Q: A tyrosine sits in the middle of this site, beside a methionine and a histidine. The target is a DUF86 domain-containing protein from a Bacteroidales bacterium, and the design is an 83-residue minibinder.

Target: MREIVRDIDRLRHILEQIDLLTDLLPTLSYDSLDKDRVRYYGVVKMIEIIGEAAYKLTDEFVDIHGEVPWKVIRGMRHYLVHEYYQVSKEGLWDTLTVDLPELRPFIVKYINELTDK

Starting binder: QEILDTLYGHFMWMSEESKQKLRERLKTPEGRKEAVAKVRRMYAEFEGKPIPADVTDEELLAMIRAALRRVDEQRAARRAARQ

How do they meet?

A: That tyrosine, the target's Y79, lies against W13 and M14 in a binder loop. The binder's first and third helices meet the target around V72 and H78, while arginines on its fourth pair with the target's E90, D94 and D99. All structures and binding outcomes here are computed, not measured.

Q: Each trial starts from the baseline, the best design so far. What does T6Y do in the binder's first helix?

A: Computed binding stays about level. T6 only grazes the target's K71, whereas the longer tyrosine reaches its G75 and H78 and hydrogen-bonds to the histidine. Losses elsewhere, including a backbone hydrogen bond from binder S15 to target Q86, may offset that gain. T6 stays.

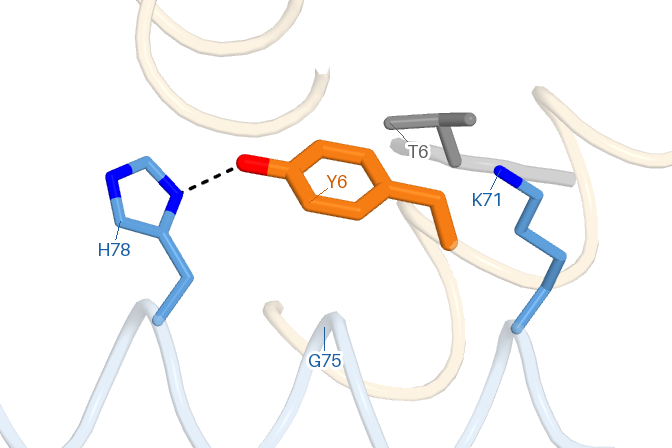
T6Y is shown near target K71, G75 and H78, with the old side chain gray, the new one orange and target residues blue. Each close-up shows one of several predicted models, with close polar atoms joined by dashes; the description keeps to bonds found in a majority of the models.

Q: What about E47S+R75Y+R78K?

A: This variant underperforms in silico and is dropped. In the baseline, E47 forms a salt bridge with target K71, R75 hydrogen-bonds to target S88, and R78 pairs with target D94 and D99. The variant cannot be placed reliably, so its contacts are unknown and no single mutation takes the blame.

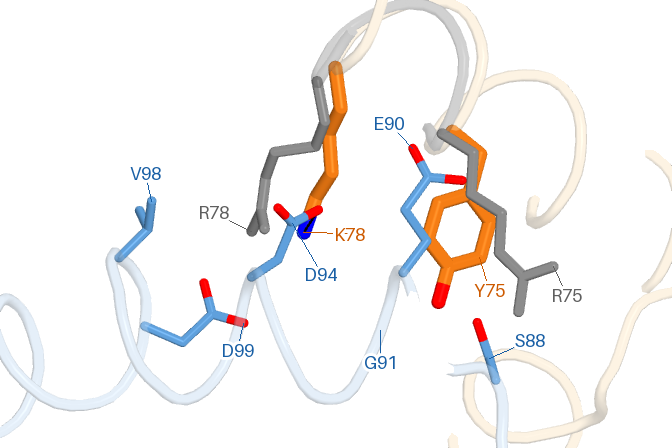
R75Y and R78K are shown with target S88, E90, D94 and D99.

Q: And K38R, in the third helix?

A: It makes no appreciable difference to predicted binding, so K38 remains. The lysine's salt bridge to target E83 disappears, and the arginine finds no lasting partner, which suggests that this bridge contributes little.

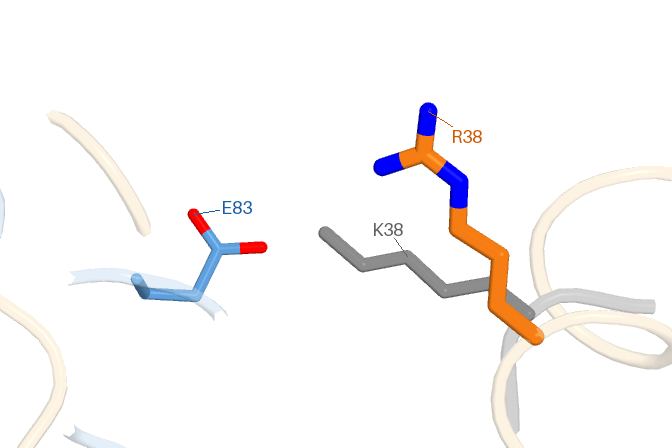
K38R is shown with target E83.

Q: How does E2Y fare, near the start of the binder?

A: It ties with the baseline in silico and is not kept. E2 hardly reaches target K71, while tyrosine rests against it and makes a hydrogen bond. Contact with a flexible lysine may simply be worth little here.

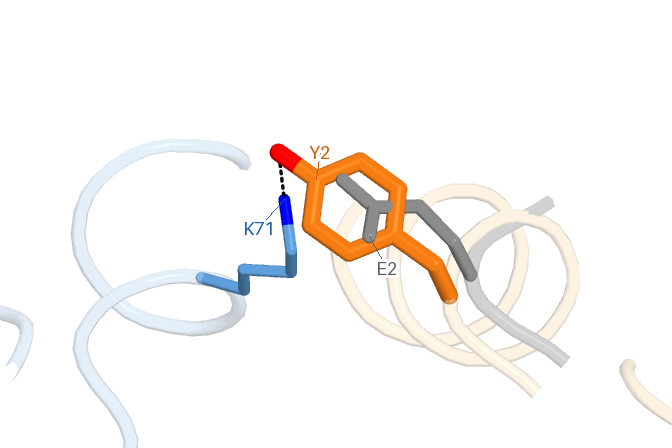
E2Y is shown with target K71.

Q: What happens with R78S, in the fourth helix?

A: Predicted binding is essentially unchanged. Serine gives up the salt bridges to target D94 and D99 and only brushes D94. Either those bridges are dispensable, or new contacts, such as binder W13 against target G91, compensate. The baseline keeps R78.

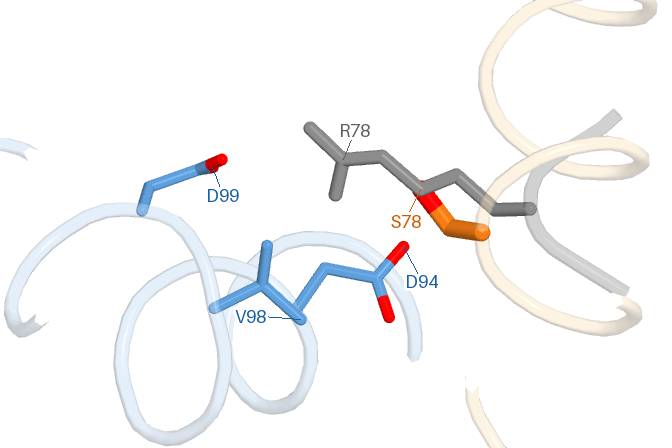
R78S is shown with target D94, V98 and D99.

Q: And E2D?

A: Computed binding holds steady, and E2 stays. Both acids make only marginal contact with target K71, so shortening the side chain probably matters little. A hydrogen bond from binder E45 to target H82 vanishes without evident cost.

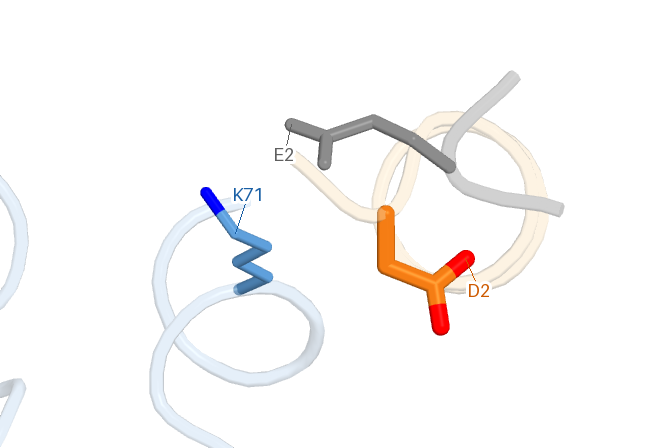
E2D is shown with target K71.

Q: What does W13N+E47I+R78F do?

A: It is expected to be a far weaker binder and is discarded. It removes the tryptophan lying against target M76 and Y79, along with the charges that pair with target K71, D94 and D99. Losing hydrophobic bulk and salt bridges together is a plausible cause, but no dependable model of this complex emerges.

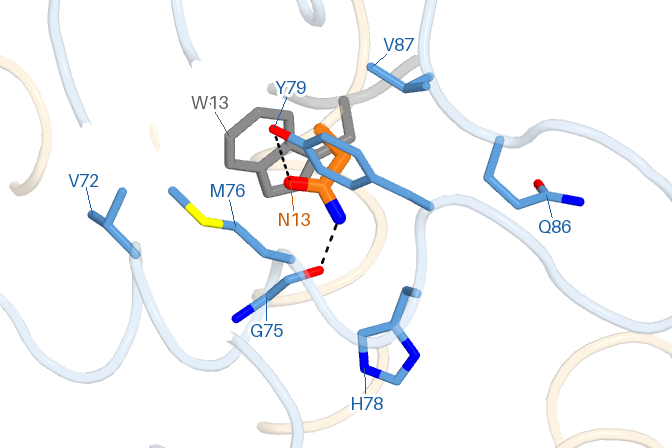
W13N is shown with target V72, M76, Y79 and V87.

Q: How about S18Y+R75K+R78D?

A: Computed binding goes down sharply, so the baseline stands. Binder S18 and R75 originally hydrogen-bond to target Q86 and S88, respectively. Tyrosine may crowd the first spot, and aspartate at binder position 78 could repel target D94 and D99. These remain guesses, since the mutations come together and the variant's placement is uncertain.

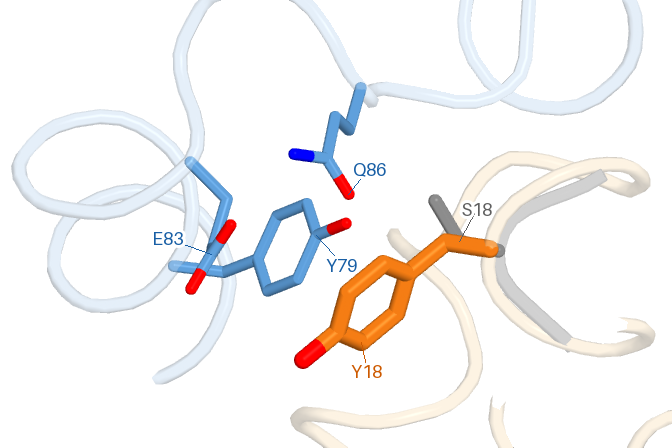
S18Y is shown near target Y79, E83 and Q86, with the variant laid onto the earlier design's pose.

Q: What of M12I, at the end of the first helix?

A: It is predicted to boost binding and becomes the baseline. Methionine lies against target V72, which the shorter, branched isoleucine only skims. Binder D5 and R79 gain contact with target K71 and E90, while binder R75 loses its hydrogen bond to target S88. These shifts do not clearly explain the gain.

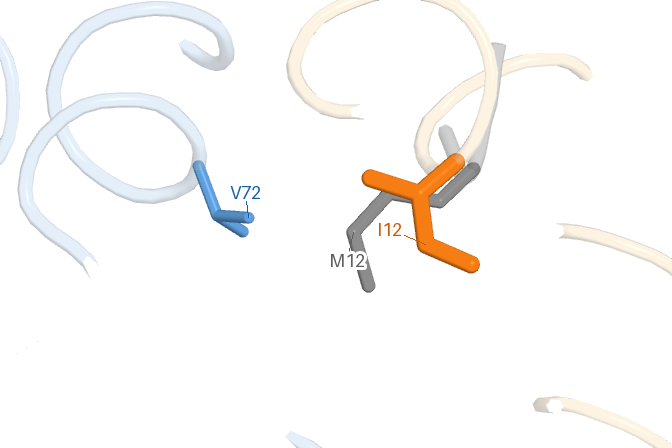
M12I is shown with target V72.

Q: And W13F, next door in the loop?

A: Computed binding goes up, and F13 is carried forward. Tryptophan touches target V72, M76, Y79 and V87 and hydrogen-bonds to the V72 backbone. Phenylalanine lets go of V72, keeps the others and adds the target's I47, L80, G91, L92 and T95. The backbone hydrogen bond with target S88 survives. The smaller, nonpolar ring seems to settle deeper into a largely hydrophobic pocket.

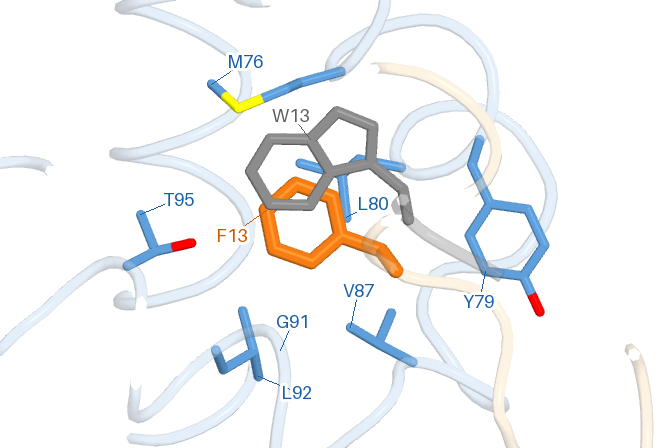
W13F is shown with target M76, Y79, L80, V87, G91, L92 and T95.

Q: What does D5E do in the first helix?

A: The prediction hardly moves, and D5 is retained. Either acid leans on target V72, so the extra methylene apparently finds nothing new.

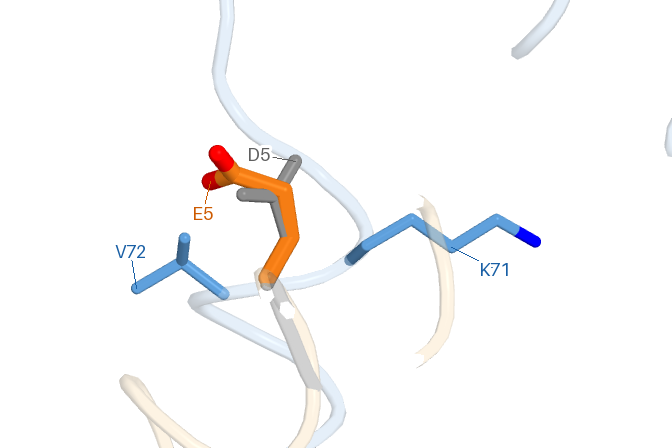
D5E is shown with target K71 and V72.

Q: How does F46Q fare in the third helix?

A: It is predicted to diminish binding and is set aside. In this baseline, F46 lies across target R77, H78, V81 and H82, and its backbone hydrogen-bonds to R77. Glutamine instead contacts target Y55, R74 and H78, with hydrogen bonds to the first two. Binder H10 also loses its bonds to the target backbone at G75 and Y79. The new polar contacts apparently cannot repay these losses.

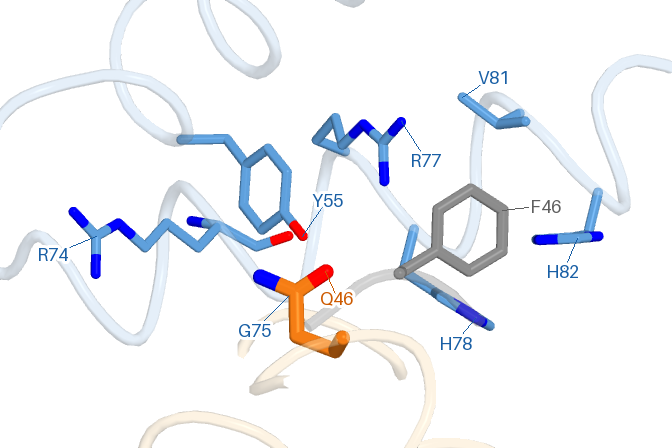
F46Q is shown with target Y55, R74, R77, H78, V81 and H82.

Q: And F46W?

A: The tryptophan variant is expected to be a weaker binder, so F46 stays. Of the phenylalanine's target partners it keeps only H78, now with a hydrogen bond, and binder H10 again loses its backbone bond to target G75. Being aromatic seems insufficient, perhaps because the larger ring fits this surface poorly.

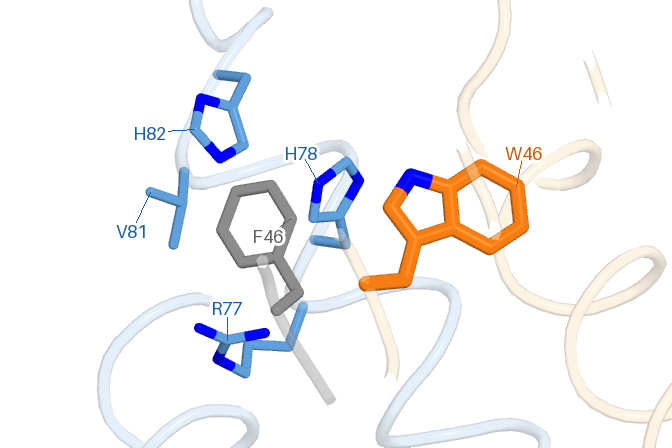
F46W is shown with target R77, H78, V81 and H82.

Q: What happens with F13Y?

A: It underperforms in silico and is not adopted. Tyrosine keeps nearly all the pocket contacts but exchanges packing against target T95 for a hydrogen bond to it. Stripping water from the hydroxyl probably costs more than that bond returns.

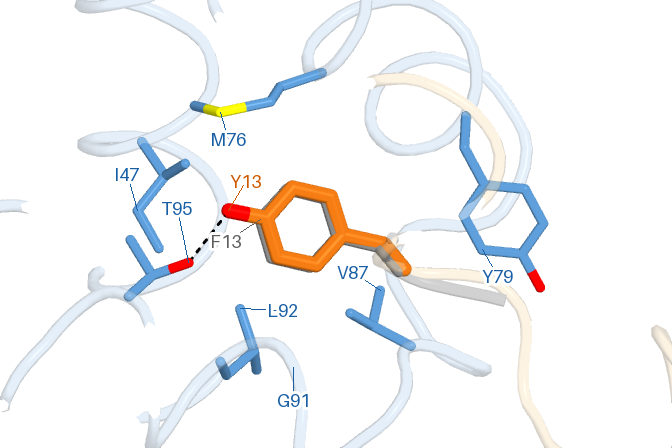
F13Y is shown with target I47, M76, Y79, V87, L92 and T95.

Q: What about S15T, in the same loop?

A: This one outperforms the baseline in silico and replaces it. Serine sits at the fringe of target Y79, Q86 and S88, and threonine adds only a light touch on target V87. The contacts explain little, though a branched side chain might steady the loop.

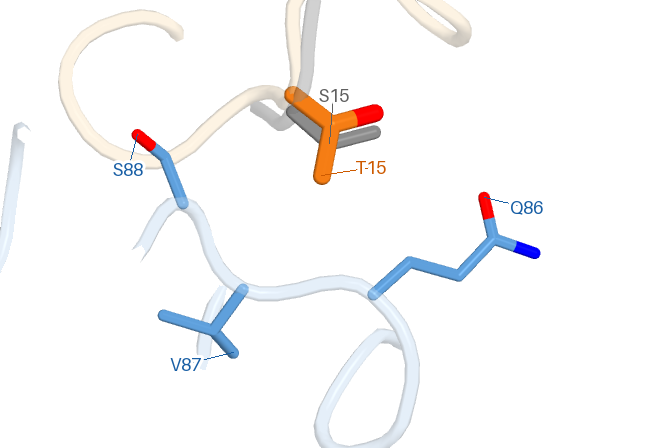
S15T is shown with target Q86, V87 and S88.

Q: With T15 in place, what does F46Q do?

A: Computed binding goes down again, and F46 is kept. Glutamine abandons target R77, V81 and H82 while forming hydrogen bonds with target Y55 and R74. Binder H10 and E45 once more lose their bonds to target G75 and H82. The repeat suggests that phenylalanine helps hold its neighbours in position.

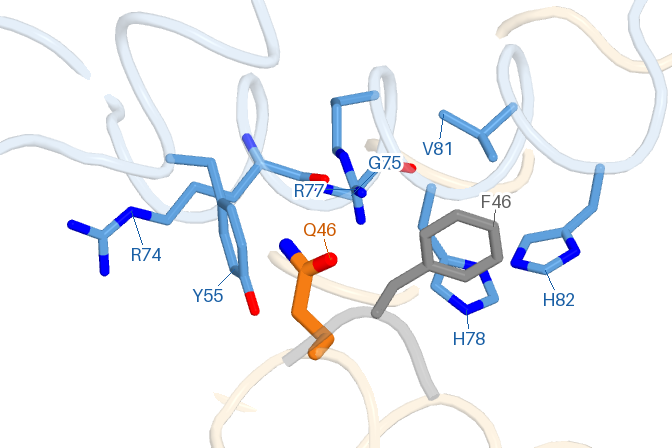
F46Q is shown with target Y55, R74, G75, R77, H78, V81 and H82.

Q: And T6I+I12M+R23K?

A: The combination is expected to be a stronger binder and becomes the baseline. I6 rests against target K71, which threonine only grazes. The restored M12 lies on target M76, whereas I12 makes just glancing contacts. Neither residue at binder position 23 engages the target consistently, and binder E47 gains a salt bridge to target R74. Added packing may help, but no mutation can be credited alone, especially as the earlier M12I is also favored.

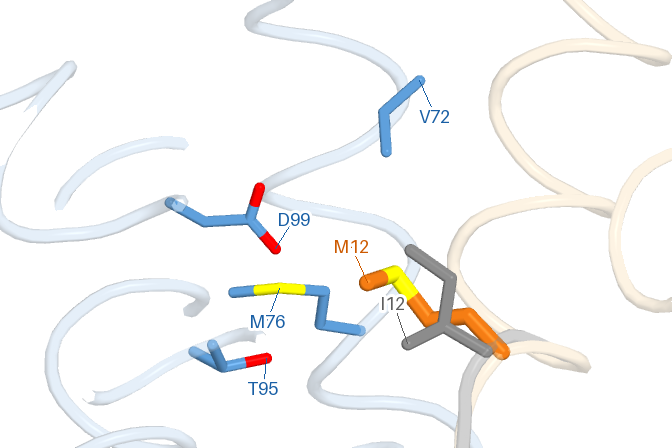
I12M is shown with target V72, M76, T95 and D99.

Q: Which design is best overall?

A: The one carrying T6I+W13F+S15T+R23K, with position 12 back at methionine. It is predicted to bind far better than the start, and its interface is modelled with confidence.

Final binder: QEILDILYGHFMFMTEESKQKLKERLKTPEGRKEAVAKVRRMYAEFEGKPIPADVTDEELLAMIRAALRRVDEQRAARRAARQ

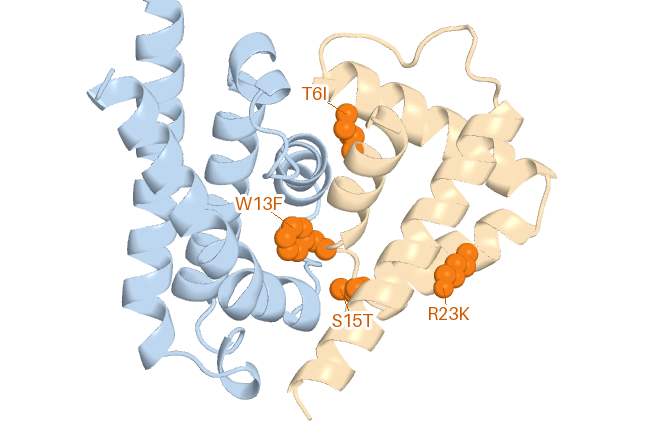
The final complex is shown with the target pale blue, the binder pale orange and side chains that differ from the start as orange spheres.

Q: So what does this target want from a binder?

A: The predictions favor two phenylalanines. Binder F13 fills the pocket around target M76, Y79, L80, V87 and L92, where it does better than tryptophan or tyrosine, and its backbone pairs with target S88. Binder F46 covers target R77, H78, V81 and H82, where glutamine and tryptophan both fall short. Nearby, binder H10 bonds to the target backbone, though it is never varied.

The predictions also prefer threonine to serine at binder position 15, beside target Q86. Hydrophobic side chains appear to suit binder positions 6 and 12, with the choice between isoleucine and methionine at 12 unresolved. The fourth helix's arginines complement target E90, D94 and D99, although R78 alone can become serine at little predicted cost.

The things to avoid are extra bulk or polarity at either phenylalanine, even for a new hydrogen bond, and replacing several of the binder's charged contact residues at once.